A minibinder for a DUF5666 domain-containing protein

The surface under our binder is a stretch of beta strands and neighbouring loops on a DUF5666 domain-containing protein from a Gemmatimonadales bacterium. The binder has 91 residues, arranged as a short strand and two helices. Every structure and binding outcome here comes from computation, not measurement.

Target: MPLGRLGVGALLVVALWSSACVDRERPSFLGPNNSLGPVIDIQVPSQDTTVVLGSNVLVAGLAVDLDGVDVVIFDVIGVNFTLPPLNTDADTVLFSFTVPTSGLVAGDTVTVGIFGFDLLGERGDTAFRRVVLQ

Starting binder: SSSKNKIAEPVFPADEEELEEVNKLLQERHAIAKELEEARKKLEEGDDEDDEEAEEIIEKLEEKLEEIDEKLRELIEKIIQKIVEAWDAQQ

Predicted starting complex, target first:
Amino acid sequence: MPLGRLGVGALLVVALWSSACVDRERPSFLGPNNSLGPVIDIQVPSQDTTVVLGSNVLVAGLAVDLDGVDVVIFDVIGVNFTLPPLNTDADTVLFSFTVPTSGLVAGDTVTVGIFGFDLLGERGDTAFRRVVLQ
Amino acid sequence: SSSKNKIAEPVFPADEEELEEVNKLLQERHAIAKELEEARKKLEEGDDEDDEEAEEIIEKLEEKLEEIDEKLRELIEKIIQKIVEAWDAQQ
Repeated sequence: MPLGRLGVGALLVVALWSSACVDRERPSFLGPNNSLGPVIDIQVPSQDTTVVLGSNVLVAGLAVDLDGVDVVIFDVIGVNFTLPPLNTDADTVLFSFTVPTSGLVAGDTVTVGIFGFDLLGERGDTAFRRVVLQ
Repeated sequence: SSSKNKIAEPVFPADEEELEEVNKLLQERHAIAKELEEARKKLEEGDDEDDEEAEEIIEKLEEKLEEIDEKLRELIEKIIQKIVEAWDAQQ
């Protein structure tokens, strides 16, 4: 009777994340994933957030694909800012960059979108992170 | 510049040994996940006599996955914290 494995496993995962570690997310490539192509895990900011007007925003995370990440594409909306694609051929790719907020006003929103293609040509889902200026 | 954008700060250097360890753990994770899938398949196809052994194997494999996932989480947090600290020092 295998019911104990399935029931206990699901309960343990929920219990571990329901207590004192609310702000600490498991990397997205460790969960269930049906998408083809690279999985993008934005670690910083760890969630949609608010920053002080005039601050630069640090964005950092990983792109992972066991077939190999070919390119990571950055699509930042709400600010006059463009990043060139990150070309690579590694299974685990670290990205980090800053987004300037000059020229924005309180209440403006910046949306960071990141996706990639693997060496097989498969596109992964776009990861999003939203930042509101205050 | 004449373009309509600003060039981002360079990607902060990562510790290549730490990134290689992440890749190694992901490859190990993949292998264990594959074994787990096979063990679950045997449980579905086996008769009553084999169920107990298959369940023990599945439980052991799931424990190994949890250990690898915790190591991955800790290592990734370490790598990212170095980037955050480098960013803070640059300010």

Each design makes replacements in the template, meaning the best binder so far, and is compared with it.

Q: Would S to N at position 2, near the binder's N-terminus, hurt binding?

A: Yes, it is predicted to hurt. S2 has no stable contact with the target, yet the variant cannot be docked with confidence. The contacts do not explain this, and serine stays.

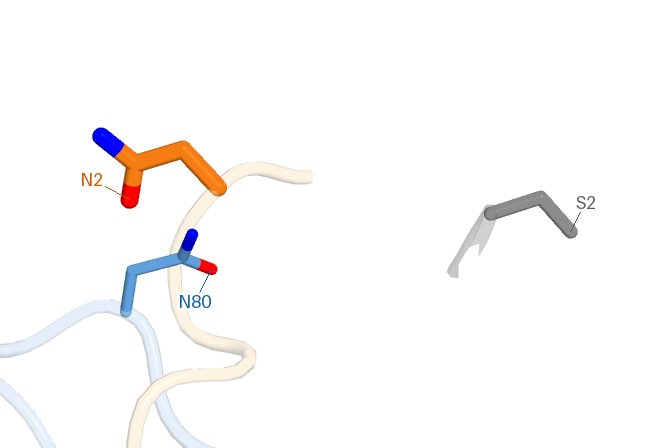
S to N at position 2 near target N80, with the old side chain gray, the new one orange and target residues blue. Here and below, any dashes link polar atoms that lie close in one sampled model; the text counts only contacts that most of the models share.

Q: If E to N were made at position 9, just after the binder's strand, would binding suffer?

A: No, predicted binding improves greatly. E9 grazes target S96, and N9 grazes S96 and F97. The binder shifts, bringing its A8 against target L86 and its I76 against L62, while its V22 leaves T92. The gain probably comes from this reseating more than from asparagine's own contacts. This becomes the template.

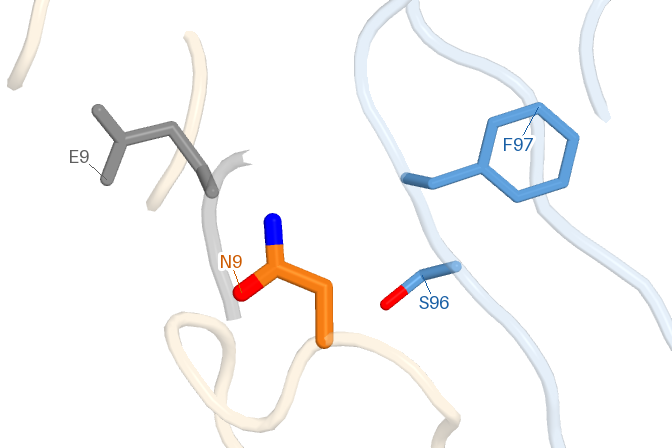
E to N at position 9, beside target S96 and F97.

Q: With A to S at loop position 14 and I to K at position 80 in the second helix, is binding tighter or looser?

A: Far looser, by prediction. In the template, A14 brushes target L94 and I80 rests on Q43 and A60, but the variant has no reliable pose. Burying lysine's charge is a plausible cause, though the replacements are not tested apart. Neither is kept.

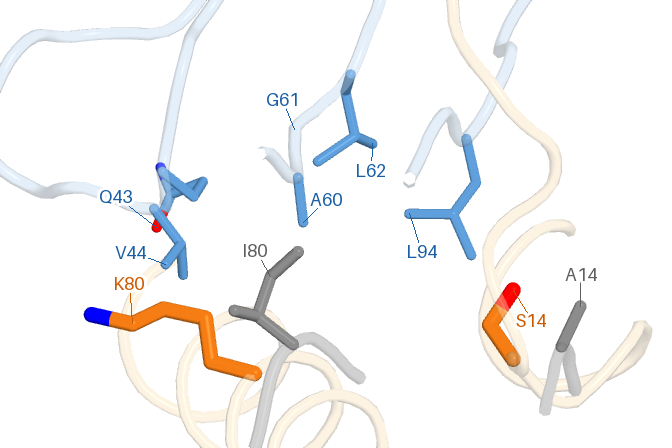
I to K at position 80 and A to S at position 14, with target Q43, A60 and L94.

Q: What happens if we go with L to N at position 26, in the first helix?

A: Predicted binding gets much weaker. Leucine lies against target F29 and V64, whereas asparagine hydrogen-bonds to the backbone of T92. The binder moves and, despite some new contacts, loses packing on target L30, L58 and L94. A polar bond seems a poor trade for hydrophobic contact here, so leucine stays.

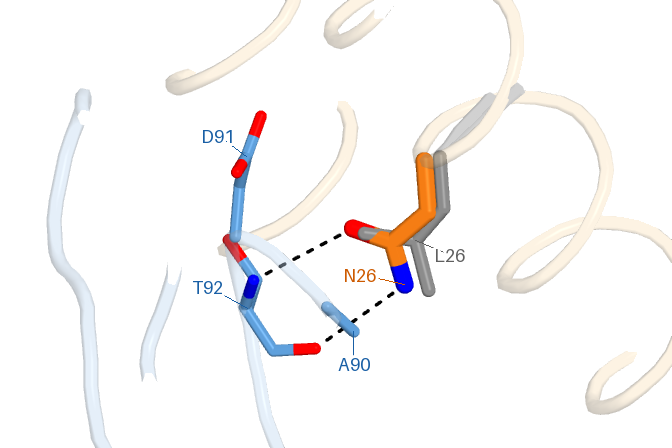
L to N at position 26, with target A90, D91 and T92.

Q: How does Q to R at position 27, also in the first helix, compare with the template in affinity?

A: It is predicted to outperform the template. Glutamine only skims target L66 and D91. Arginine packs on L66 and forms a salt bridge with D91, so its length and positive charge both appear useful. Binder S1 also gains a backbone hydrogen bond to target D89. We carry this forward.

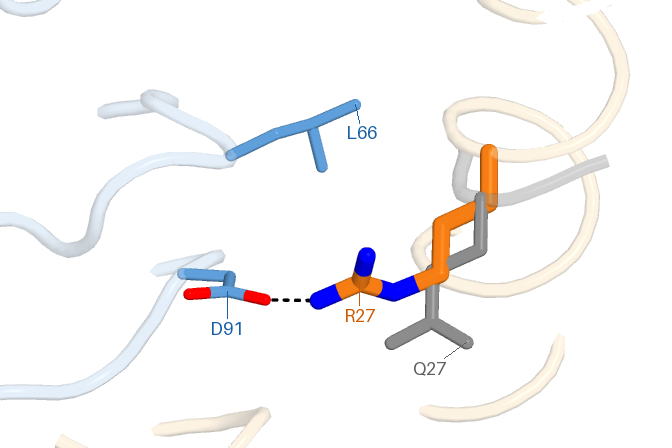
Q to R at position 27, with target L66 and D91.

Q: What do you expect from I to E at position 80?

A: Probably far weaker engagement. Isoleucine's packing on target Q43 and A60 gives way to no dependable pose at all. This replacement comes alone, suggesting that the site tolerates a buried charge poorly. The template stands.

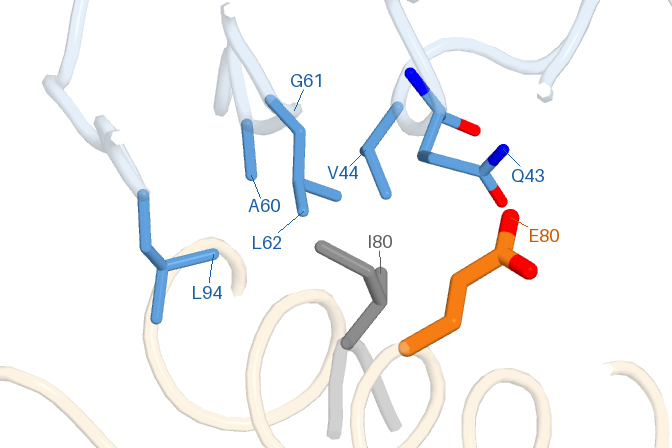
I to E at position 80, facing target Q43, V44, A60 and L62.

Q: Would W to T at position 87, late in the second helix, hurt binding?

A: Yes, badly, according to the prediction. Tryptophan covers target N56, L58 and T98 and hydrogen-bonds to T98, while threonine hardly reaches L58 and T98. The pose shifts, and distant contacts with target L66 and D89 disappear. The broad ring likely anchors this end of the helix, and we keep it.

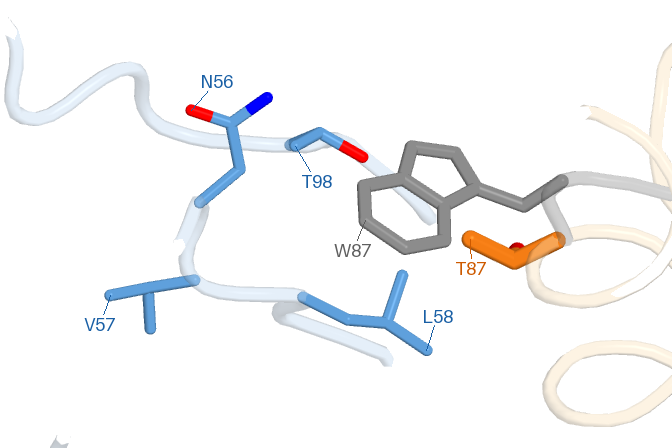
W to T at position 87, with target N56, L58 and T98.

Q: If A to W were made at position 8, in the binder's strand, would binding suffer?

A: No, it should hold steady. Both residues touch target L86 and F95 and pair with the backbone of L94. Tryptophan also reaches F74 and L83, while binder S1 loses its bond to D89. The extra bulk fits without a clear benefit, so alanine stays.

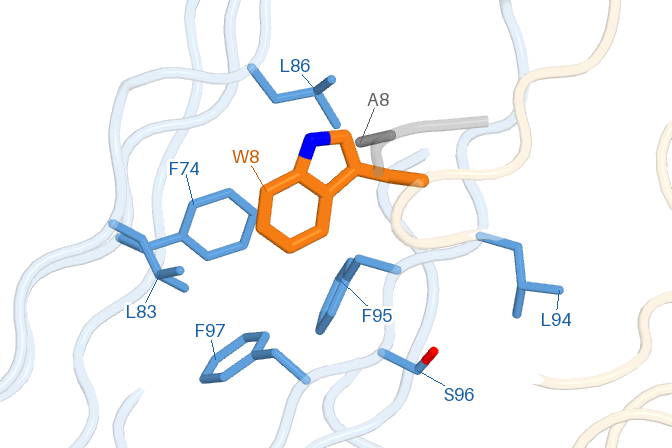
A to W at position 8, with target F74, L83, L86 and F95.

Q: Do R to E at position 29 and I to F at position 80, one in each helix, tighten or loosen binding?

A: They are predicted to tighten it. R29 scarcely meets target L30, whereas E29 packs on S28 and F29 and hydrogen-bonds to the backbone of F29 and L30. A carboxylate is well suited to accepting bonds from backbone amides. F80 keeps isoleucine's contacts with target Q43 and A60 and spreads onto V44, G61, L62 and L94.

Elsewhere, binder H30 engages target L30 and G31, and binder I7 meets L94 as I79 leaves it. The hydrogen bonds from binder S1 and W87 are lost. We cannot divide the credit between the replacements, and both enter the template.

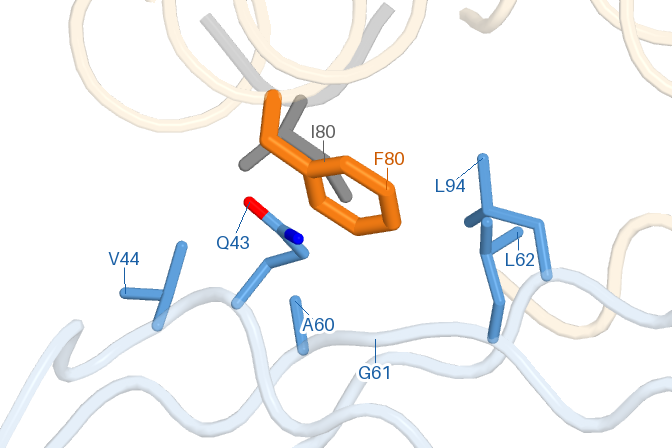
I to F at position 80, with target Q43, V44, A60, G61, L62 and L94.

Q: What happens with E to D at position 59, in the second helix?

A: Little is predicted to change. Neither acid makes lasting contact with the target, so shortening the side chain presumably costs nothing. The template stays.

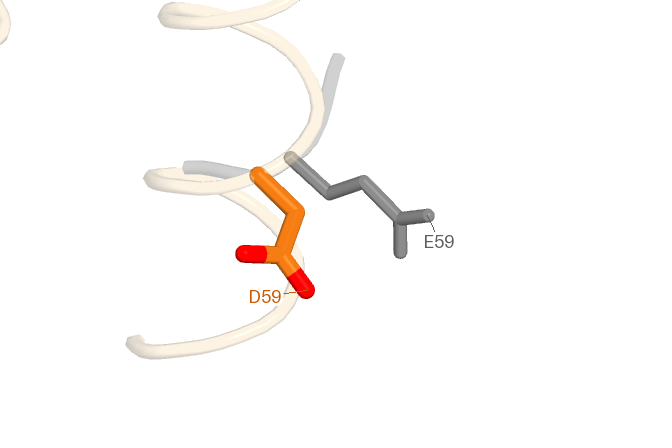
E to D at position 59, with no target residue close enough to draw.

Q: How does D to N at position 69, further along that helix, compare in affinity?

A: Its predicted affinity closely matches the template's. Aspartate packs on and hydrogen-bonds to target S28, while asparagine only brushes R26 through F29. Binder H30 also loses its packing on target L30. The charge and the bond appear dispensable, but with no gain we keep D69.

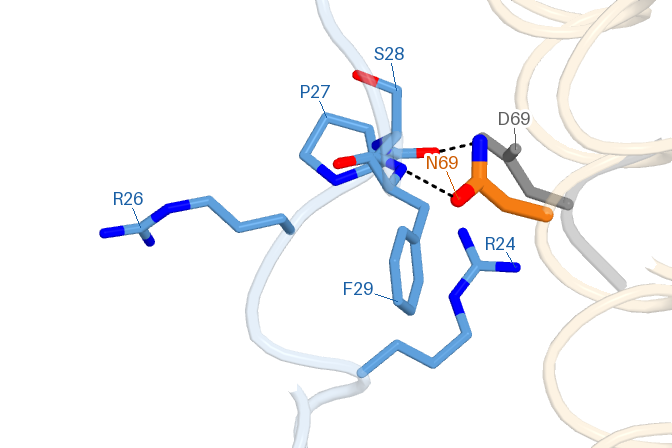
D to N at position 69, beside target R26, P27, S28 and F29.

Q: What do you expect from F to G at position 12, in the loop before the first helix?

A: Probably no change in engagement. Neither residue holds on to the target, which may be why the ring can go. Binder W87 gains target V57 and regains its bond to T98, while binder K6 leaves T88. F12 remains.

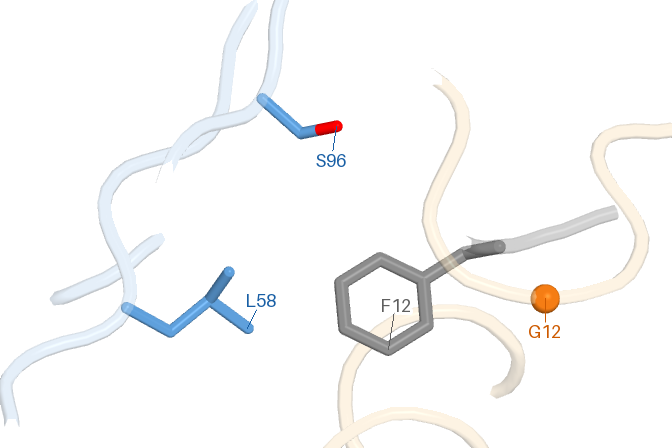
F to G at position 12, near target L58 and S96.

Q: Would E to D at position 62, in the second helix, hurt binding?

A: No, there is likely no real effect. The charge is conserved, and neither residue has a steady partner on the target. We leave the template alone.

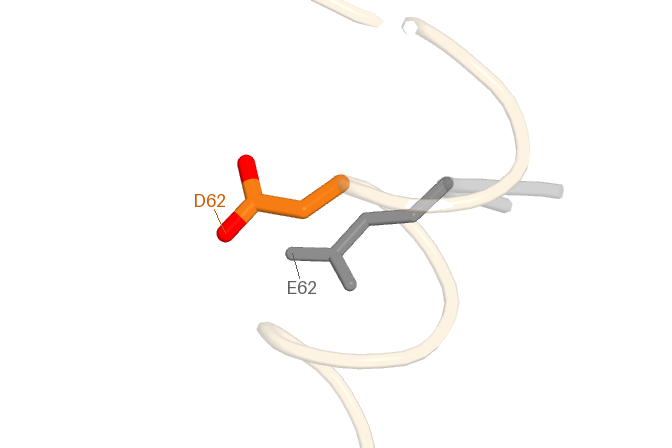
E to D at position 62, with no target residue within drawing range.

Q: If A to Y were made at position 8, would binding suffer?

A: No, it is expected to hold. Tyrosine keeps alanine's packing on target L86 and its backbone bonds to L94 and S96, and adds F74 and F95. Binder K6 loses target T88. As with tryptophan, the backbone pairing seems to count for more than side-chain size. A8 stays.

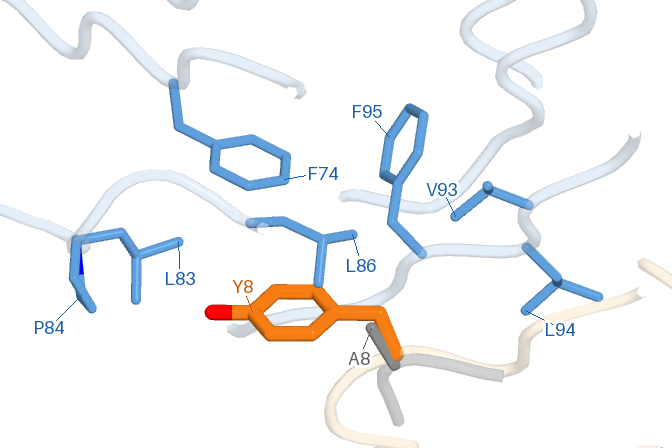
A to Y at position 8, with target F74, L86 and F95.

Q: On the present template, does S to N at position 2 give tighter or looser binding?

A: Neither, as predicted binding is about the same. Both residues lack stable target contacts, and serine stays. This replacement was unfavorable in the starting binder, so an outcome can depend on the surrounding design.

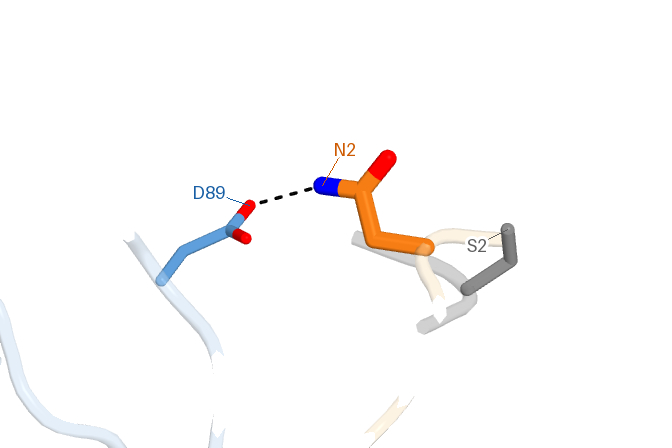
S to N at position 2, near target D89.

Q: What happens if we go with F to L at position 12?

A: Modelled binding is roughly unchanged. Leucine settles against target L58, where phenylalanine has no steady contact. Together with the glycine result, this suggests that the position contributes little. We do not adopt it.

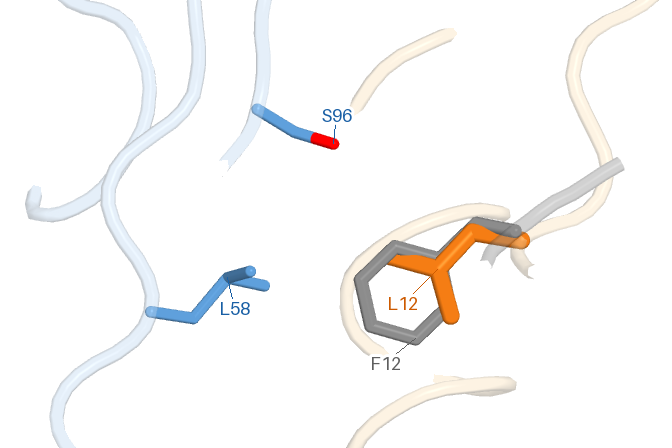
F to L at position 12, with target L58 and S96.

Q: How does K to N at position 4, just before the strand, together with E to D at position 62, compare in affinity?

A: It is predicted to match the template. K4 makes backbone hydrogen bonds with target D91 and T92 that N4 does not keep, and position 62 stays out of contact. Binder K6 and I7 also lose packing on target T88 and L94. This end of the strand pairing can apparently loosen at little cost. Neither replacement is kept.

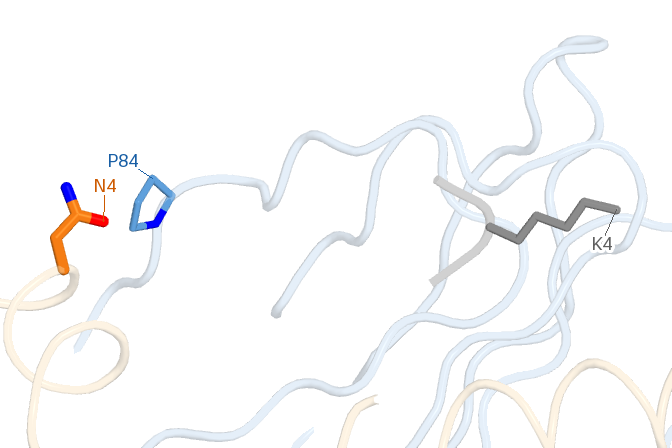
K to N at position 4, with target P84.

Q: What do you expect from F to L at position 80?

A: Probably much weaker engagement. Phenylalanine spans target Q43, V44, A60, G61, L62 and L94, but leucine yields no trustworthy pose. Hydrophobicity alone seems insufficient. Since isoleucine serves in earlier templates, shape and context probably matter too. F80 stays.

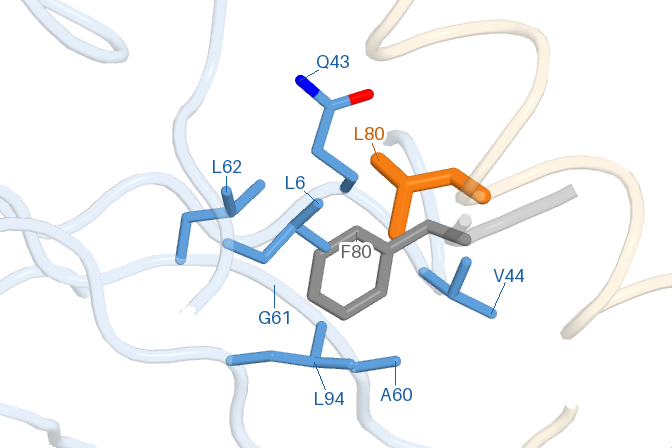
F to L at position 80, with target Q43, V44, A60, G61, L62 and L94.

The best design overall carries E to N at position 9, Q to R at position 27, R to E at position 29 and I to F at position 80. It has a confidently modelled interface and is predicted to bind far better than the starting binder.

Final binder: SSSKNKIANPVFPADEEELEEVNKLLREEHAIAKELEEARKKLEEGDDEDDEEAEEIIEKLEEKLEEIDEKLRELIEKIFQKIVEAWDAQQ

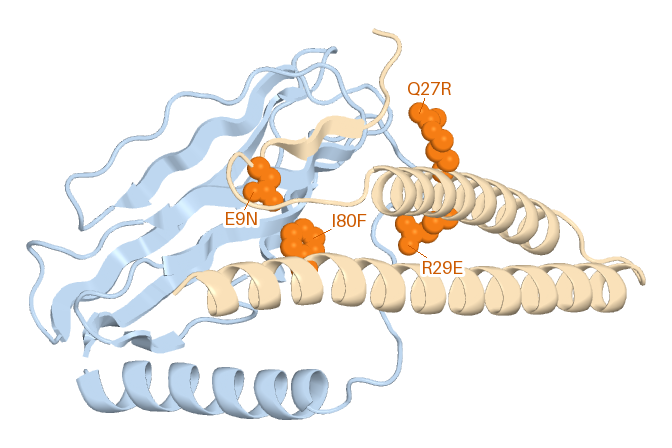
The final complex, with the target pale blue, the binder pale orange and the side chains that differ from the start as orange spheres.

What does this target want? The predictions favor three hydrophobic anchors on the binder: leucine at 26 against target F29, L30 and V64, phenylalanine at 80 across the strands around A60 and L62, and tryptophan at 87 over L58 and T98. Beside them, the binder's strand pairs with the target backbone from T92 to S96, accepting small or aromatic side chains at position 8.

Among polar residues, the predictions favor asparagine over glutamate at 9, arginine at 27 to meet target D91, and glutamate at 29 against the backbone of target F29 and L30, although that glutamate is only tested alongside F80. They argue against a charge or leucine at 80 and against small polar residues at 26 or 87. The replacements tried at binder positions 4, 12, 59, 62 and 69 make little predicted difference.